# Point mutations in a nanobody modelled against RPR2

Target, RPR2 from Hepatospora eriocheir (possibly a single domain of the protein): MKKNNISVLEQINYLYKLAIKFPENKSFIKKIVNLTNHNQIKLGKLKRTICFKCNKVLILNKNLLMNYIKKESGFGLSRKCTECQSEKFYVFRNKK

Starting nanobody: QVQLQESGGGLVQAGGSLRLSCAASGRTPSTYDMGWFRQAPGKEREFVAAIDSLYGLANYADSVKGRFTISRDNAKNTVYLQMNSLKPEDTAVYYCAAYREDDDGYGDIYWGQGTQVTVSS

Predicted structure:
């Protein structure tokens, strides 16, 4: 059974534009999360712009801090939401 | 996959300047964050500077802020590191890196071969 992923992607893009325009309204990001989970869609680069704990758009140097640091697991990228203090750490994997 | 070619290293007196270049080729180089790391003899590799692919903003290690400037030319798939007011402690092999995170909580990183920077007193 195939879903109409083009229409869902258009809805996600529209909701994302609304989330940028109205950043205090959490409902747009919540709807995006529900749509992606229901339709098994990957957000790609947009995933880096969303705090999934706060349901807010992340804006670098406003509510998002990025640091390149070494932790016990290795070097990586720390992305921290300053509104809820959640941190996502991306450990570097060497590619051939 | 992404291949990286550094250039611009060399010997310079303290207080001098160098400009490093790193040309990227391969699959969609513009989708990668690009940056520079360095490694002095007997020390661990450390972060120097990076410019992200999404925001186009630079981040710097505290030890180089105000002296180094990273820039990126997406049309040429090249990143530059302008190093001013060089100090002997900046002596290291400088590695270009291309980085992209995935959904699994890991980031894929590609390294160049490195270029030697030596700052004499």
């Amino acid at each position: 059974m195939k879903k109409n992923n083009i229409s869902v992607l258009e809805q996600i893009n529209y909701l994302y534009k609304l989330a940028i325009k109205f950043p205090e309204n959490k409902s747009f990001i919540k709807k995006i999360v529900n749509l992606t989970n229901h339709n098994q869609i990957k957000l790609g680069k947009l995933k880096r712009t969303i705090c999934f704990k706060c349901n807010k758009v992340l804006i670098l140097n406003k509510n998002l801090l990025m640091n390149y640091i070494k932790k016990e697991s290795g070097f990586g990228l720390s992305r921290k939401c300053t509104e809820c203090q959640s941190e996502k750490f991306y450990v570097f994997r060497n590619k051939k | 996959q992404v291949q990286l070619q550094e250039s611009g290293g060399g010997l310079v007196q303290a207080g001098g300047s160098l400009r490093l270049s790193c040309a990227a080729s391969g699959r969609t180089p513009s989708t990668y964050d690009m940056g520079w790391f360095r490694q002095a003899p007997g020390k661990e590799r450390e972060f120097v500077a990076a410019i992200d692919s999404l925001y186009g903003l630079a981040n710097y290690a505290d030890s180089v802020k105000g002296r180094f400037t990273i820039s990126r030319d997406n049309a040429k798939n090249t990143v530059y590191l302008q190093m001013n007011s060089l100090k002997p402690e900046d002596t290291a092999v400088y590695y270009c890196a291309a980085y992209r995170e995935d959904d699994d909580g890991y980031g894929d990183i590609y390294w160049g071969q490195g270029t030697q920077v030596t700052v004499s007193s």

All structures and binding outcomes here are computed rather than measured. Numbering is sequential along each chain and follows no antibody scheme.

The site combines basic and hydrophobic residues. The nanobody's CDR3 loop pairs backbone to backbone with target Val91, Arg93 and Lys95, and its acidic side chains meet target Lys47, Arg48 and Arg93. CDR2 lies against target Thr49 and Leu60, CDR1 reaches Lys45 and Arg48, and the framework contacts Tyr68, Lys70 and Asn94. Each mutant is compared with the parent sequence, meaning the best design so far.

## 1. D108G

In CDR3, Asp108 forms a salt bridge with target Arg93 and packs against Lys95. The D108G mutant is predicted to underperform the parent sequence in binding. No reliable pose emerges. Glycine removes the side chain and frees the backbone, which may loosen the segment that pairs with the target.

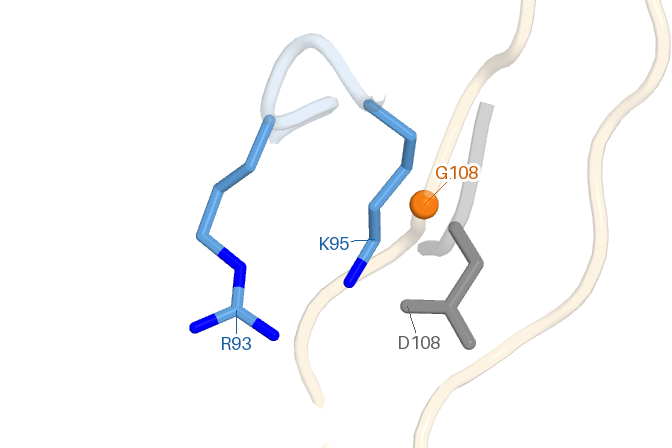
D108G near target Arg93 and Lys95, with the old side chain in gray, the new residue in orange and target residues in blue. In every panel, a dashed line is a polar contact in that particular model; the text follows the consensus of the predictions, so the two can differ.

## 2. I109F

Ile109 of CDR3 rests on target Phe92 and Asn94, and its backbone hydrogen-bonds to those of Arg93 and Lys95. I109F leaves the nanobody a weaker predicted binder. The mutant cannot be placed with confidence, and the ring may fit poorly where the backbones run so close.

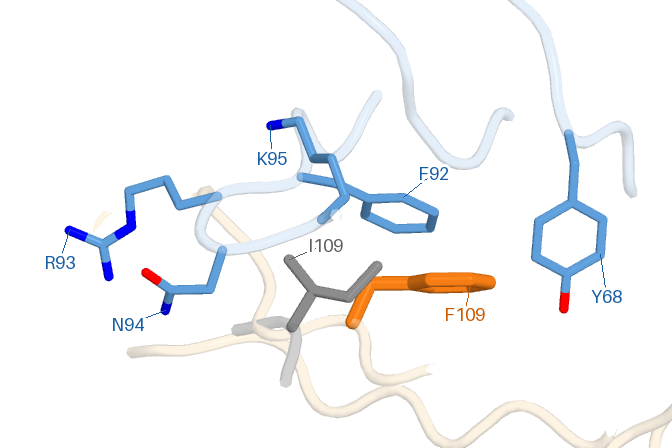
I109F with target Tyr68, Phe92 and Asn94.

## 3. Y55I

Tyr55 of CDR2 hydrogen-bonds to the backbone of target Leu58 and lies against Leu60. In the model, Y55I appears to compromise binding. The pose becomes uncertain. A short, branched side chain perhaps cannot cover the surface that a flat ring does.

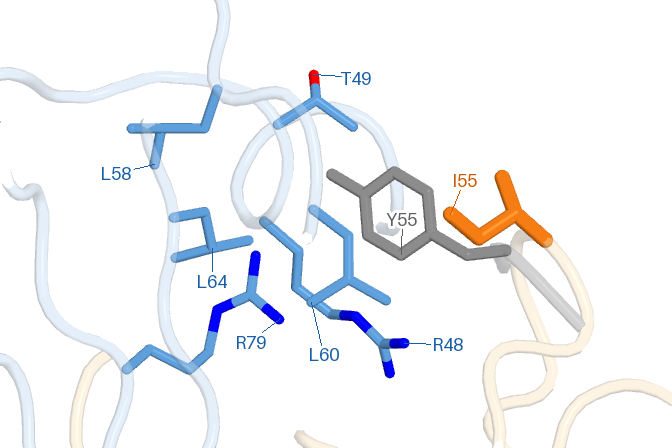
Y55I laid onto the parent's pose, near target Thr49, Leu58 and Leu60.

## 4. I109L

This mutation swaps CDR3 Ile109, which sits on target Phe92 and Asn94, for its isomer. Interaction with the target is expected to be disfavoured, and no dependable pose is found. Since leucine is as large and about as hydrophobic, the position may need isoleucine's β-branching, which suits an extended backbone.

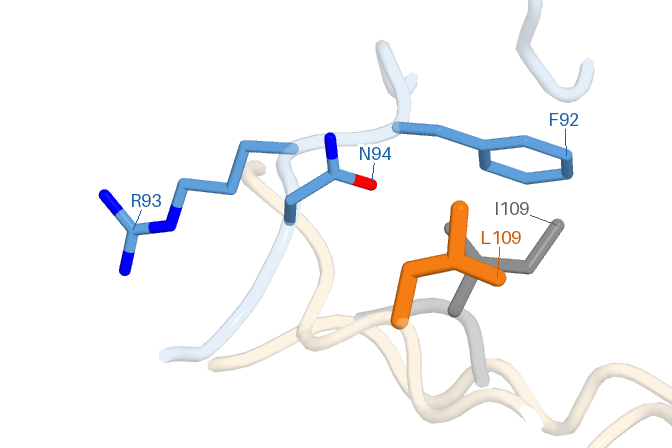
I109L with target Phe92, Arg93 and Asn94.

## 5. D103Y

Asp103 of CDR3 makes a salt bridge with target Lys47. Against the parent sequence, the D103Y mutant loses on predicted affinity. Its placement is unresolved, but a bulky, neutral ring plausibly suits this basic patch less well than a small acid.

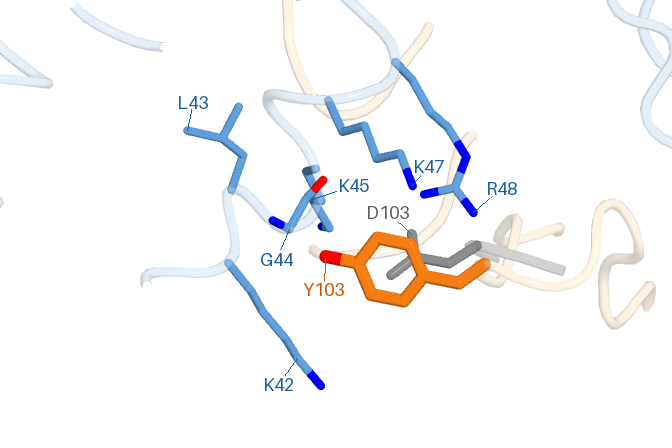
D103Y near target Lys45, Lys47 and Arg48.

## 6. Y99W

Tyr99 of CDR3 packs against target Leu77 and Phe92. The Y99W mutant's modelled binding parallels that of the parent sequence, which is retained. Trp99 keeps Phe92 and exchanges Leu77 for Tyr68, while nanobody Asp102 and Asp103 lose their salt bridges to target Arg93 and Lys47. This hydrophobic patch seems to accept a larger aromatic ring without rewarding it.

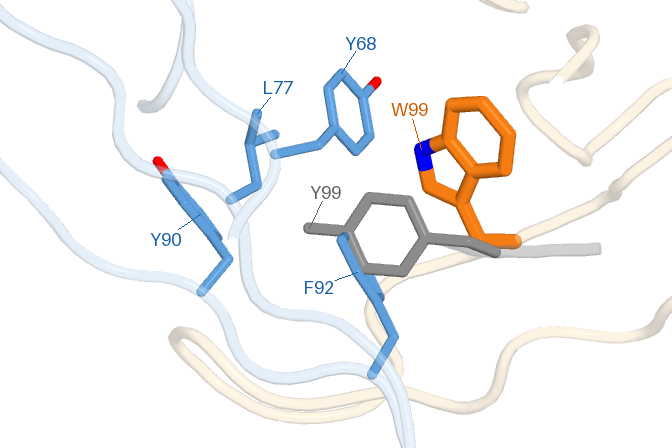
Y99W among target Tyr68, Leu77, Tyr90 and Phe92.

## 7. G105L

Gly105 of CDR3 only grazes the target from Lys88 to Val91. G105L makes the nanobody a weaker binder in the prediction. Leu105 gains a backbone hydrogen bond with target Val91, and the salt bridge to target Lys47 passes from nanobody Asp103 to Asp104. These contacts do not explain the decline, though the loop may rely on glycine's flexibility.

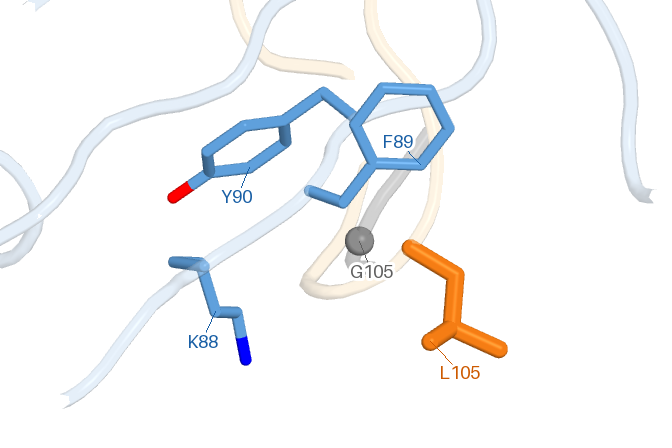
G105L beside target Lys88, Phe89 and Tyr90.

## 8. I109Y

Tyrosine replaces CDR3 Ile109 at its contact with target Phe92 and Asn94. By computation, I109Y appears to impair binding. Again there is no trustworthy pose. With phenylalanine and leucine faring likewise, isoleucine's particular shape probably matters more than hydrophobic bulk.

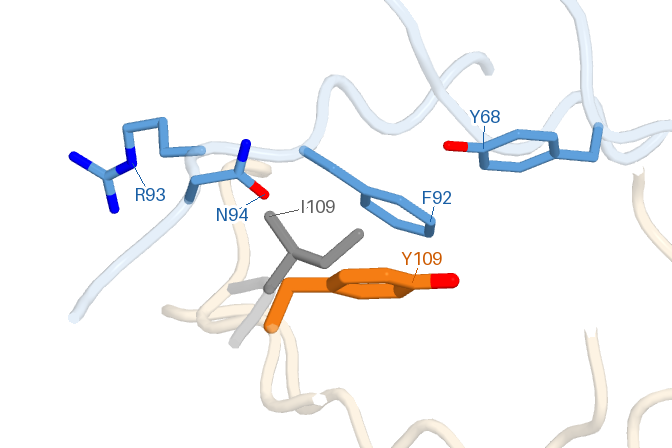
I109Y with target Tyr68, Phe92 and Asn94.

## 9. D108T

Threonine replaces CDR3 Asp108, the partner of target Arg93 and Lys95. Interaction with the target is predicted to be essentially unaffected, and the parent sequence stays. Thr108 still packs against Lys95 but has no salt bridge to Arg93, and nanobody Asp103 loses its bridge to target Lys47. Taken with D108G, this suggests that having a side chain here matters more than its charge.

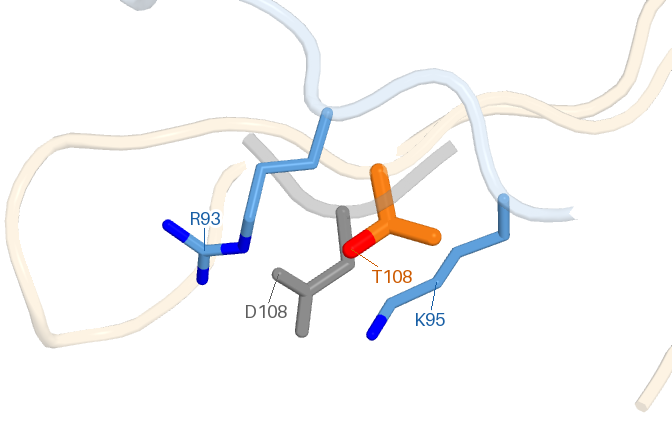
D108T near target Arg93 and Lys95.

## 10. Y110K

Tyr110 of CDR3 lies against target Lys95. The Y110K mutant loses to the parent sequence on computed affinity. Lys110 makes no lasting contact, nanobody Ile109 loses its backbone bond to Lys95, and Asp103 trades its salt bridge with target Lys47 for a backbone hydrogen bond. Nanobody Asp52 gains packing on target Met66. Lost ring packing and repulsion between the lysines may fray this end of the pairing.

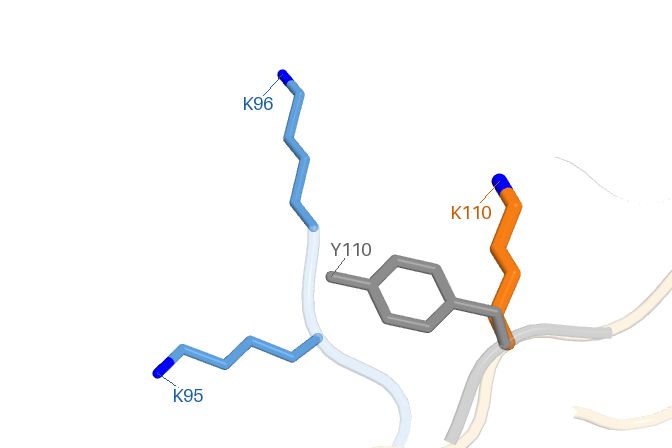
Y110K near target Lys95 and Lys96.

## 11. T31D

Thr31 of CDR1 touches target Lys45. Predicted binding of the T31D mutant matches that of the parent sequence, so the mutation is not kept. Asp31 forms a salt bridge with Lys45, but the gain may be offset by the cost of stripping water from both charges.

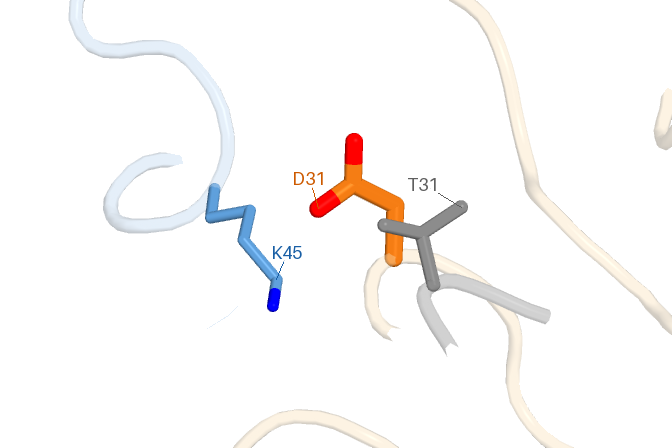
T31D beside target Lys45.

## 12. S53K

Ser53 of CDR2 makes only glancing contact with target Lys45 and Arg48. S53K leaves a binder that is expected to be weaker. No convincing pose results, and a long, positive side chain is probably unwelcome beside two basic residues.

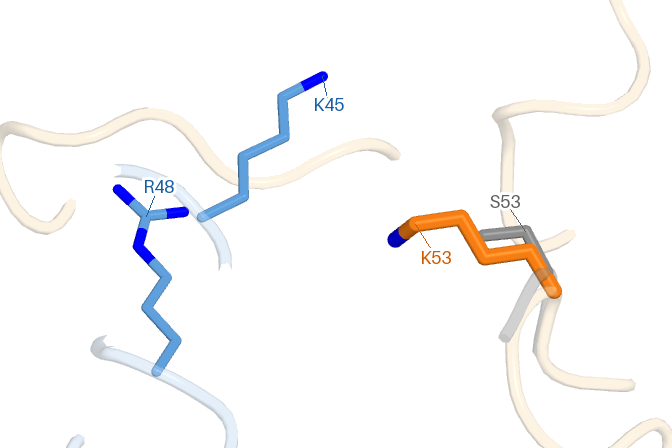
S53K near target Lys45 and Arg48.

## 13. D33W

Asp33 of CDR1 forms a salt bridge with target Arg48. In the calculations, D33W appears to weaken binding. The model settles on no firm pose, so crowding by the large ring cannot be separated from loss of the charge.

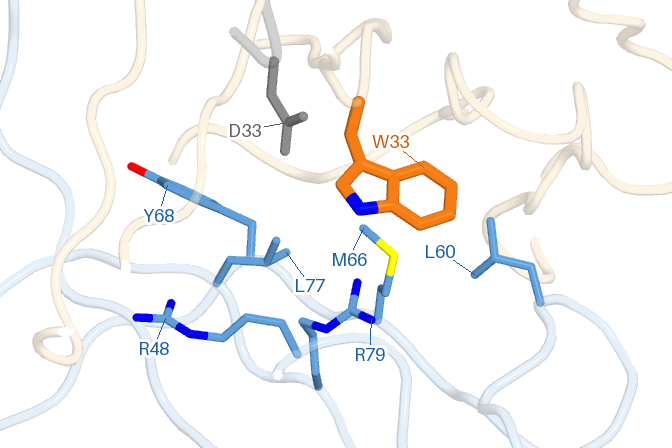
D33W with target Arg48, Met66, Tyr68 and Leu77.

## 14. G107A

Gly107 of CDR3 hydrogen-bonds through its backbone to the backbones of target Val91 and Arg93. With G107A, interaction with the target is predicted to be favoured, and this mutant becomes the parent sequence. Ala107 keeps both bonds and adds packing on target Phe92, while nanobody Glu101 gains contact with target Leu77. The methyl group probably fills a small gap and steadies the paired backbone.

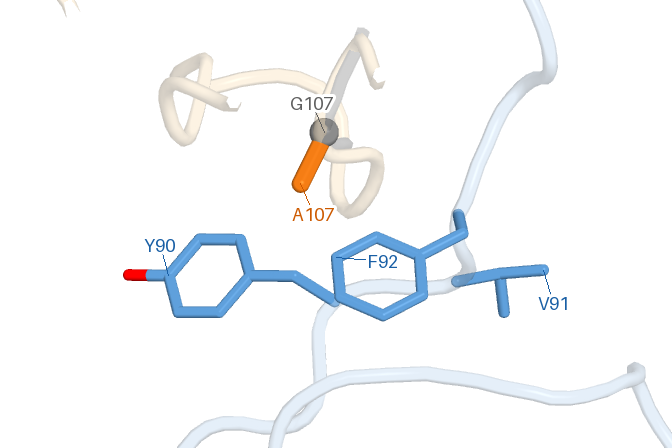
G107A beside target Tyr90, Val91 and Phe92.

## 15. E101P

In the new parent sequence, CDR3 Glu101 forms salt bridges with target Arg48 and Arg79 and packs against Leu77, Arg79 and Tyr90. The E101P mutant ties on modelled affinity and is not carried forward. Pro101 keeps the Tyr90 contact and makes a backbone hydrogen bond to Arg48. Both salt bridges go, as does the one between nanobody Asp102 and target Arg93. Proline's rigidity may compensate, or these ion pairs may contribute little.

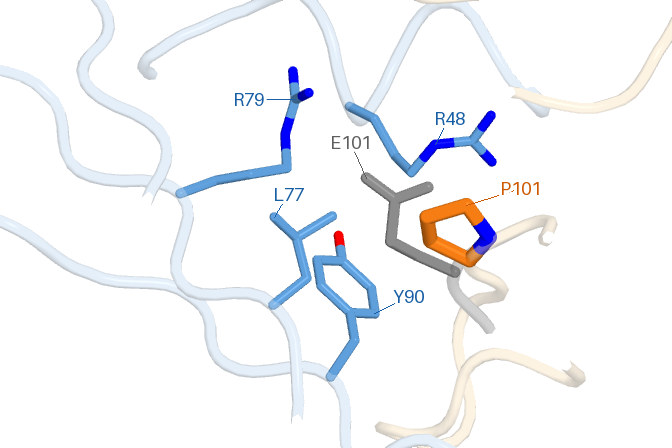
E101P among target Arg48, Leu77, Arg79 and Tyr90.

## 16. Y99R

Tyr99 of CDR3 now hydrogen-bonds to target Tyr68 and packs against both it and Phe92. The Y99R mutant's predicted binding falls far below that of the parent sequence. Arg99 keeps the hydrogen bond and lies on Leu77 and Phe92, but nanobody Asp33 and Ser53 lose their bonds to target Arg48, and Glu101 loses its salt bridge to target Arg79. Since tryptophan is tolerated, the likely cause is a positive charge placed in a hydrophobic patch near target arginines.

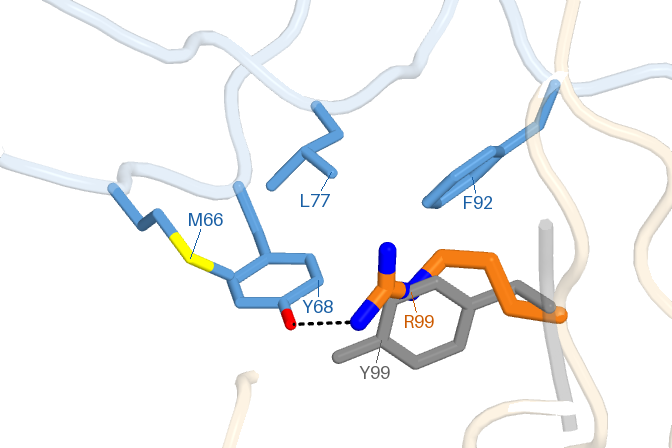
Y99R among target Met66, Tyr68, Leu77 and Phe92.

## 17. Y55F

In the current parent sequence, CDR2 Tyr55 hydrogen-bonds to target Tyr16 and rests on Tyr16 and Thr49. Y55F makes the nanobody a stronger predicted binder and is kept. Phe55 packs instead against target Ile20 and Val57. Target Arg48 exchanges its bonds with nanobody Asp33 and Ser53 for a backbone hydrogen bond with Glu101 and a salt bridge with Asp103, and nanobody Leu54 leaves target Lys45. Removing the hydroxyl probably lets the ring settle on a nonpolar surface, and Y55I suggests that the ring itself matters.

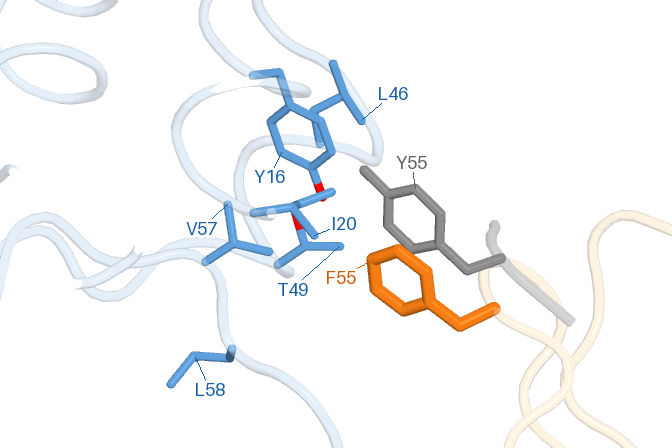
Y55F near target Tyr16, Ile20, Thr49 and Val57.

## Final design and preferences of the target

The best design is G107A + Y55F: QVQLQESGGGLVQAGGSLRLSCAASGRTPSTYDMGWFRQAPGKEREFVAAIDSLFGLANYADSVKGRFTISRDNAKNTVYLQMNSLKPEDTAVYYCAAYREDDDGYADIYWGQGTQVTVSS

It is predicted to bind far better than the starting nanobody, with moderate confidence in the modelled interface.

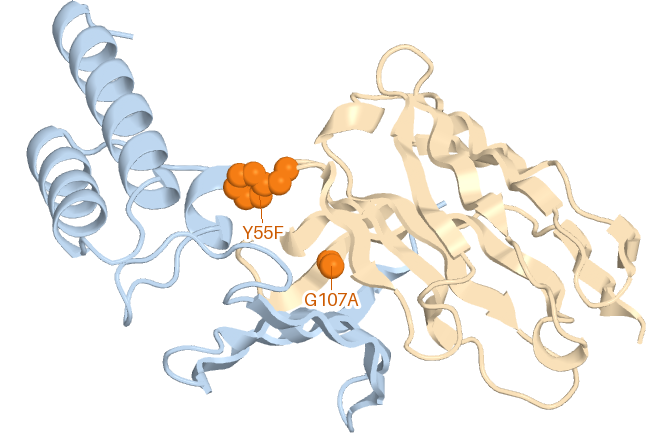
The final complex, with the target in pale blue, the nanobody in pale orange and the side chains of Phe55 and Ala107 as orange spheres.

The predictions favour a CDR3 that pairs along target Val91, Arg93 and Lys95, with glycine at nanobody position 105, alanine at 107, aspartate or threonine at 108, isoleucine at 109 and tyrosine at 110. They also favour aromatic rings on two hydrophobic patches: tyrosine or tryptophan at nanobody position 99 against target Tyr68 and Phe92, and phenylalanine at 55 against target Ile20 and Val57.

Acidic residues suit this basic site, but individual salt bridges often come and go with little predicted effect. The models argue against introducing positive charge at nanobody positions 53, 99 or 110, and against large rings in place of Asp33 or Asp103. They also disfavour isoleucine at 55, leucine at 105, glycine at 108, and leucine or an aromatic ring at 109.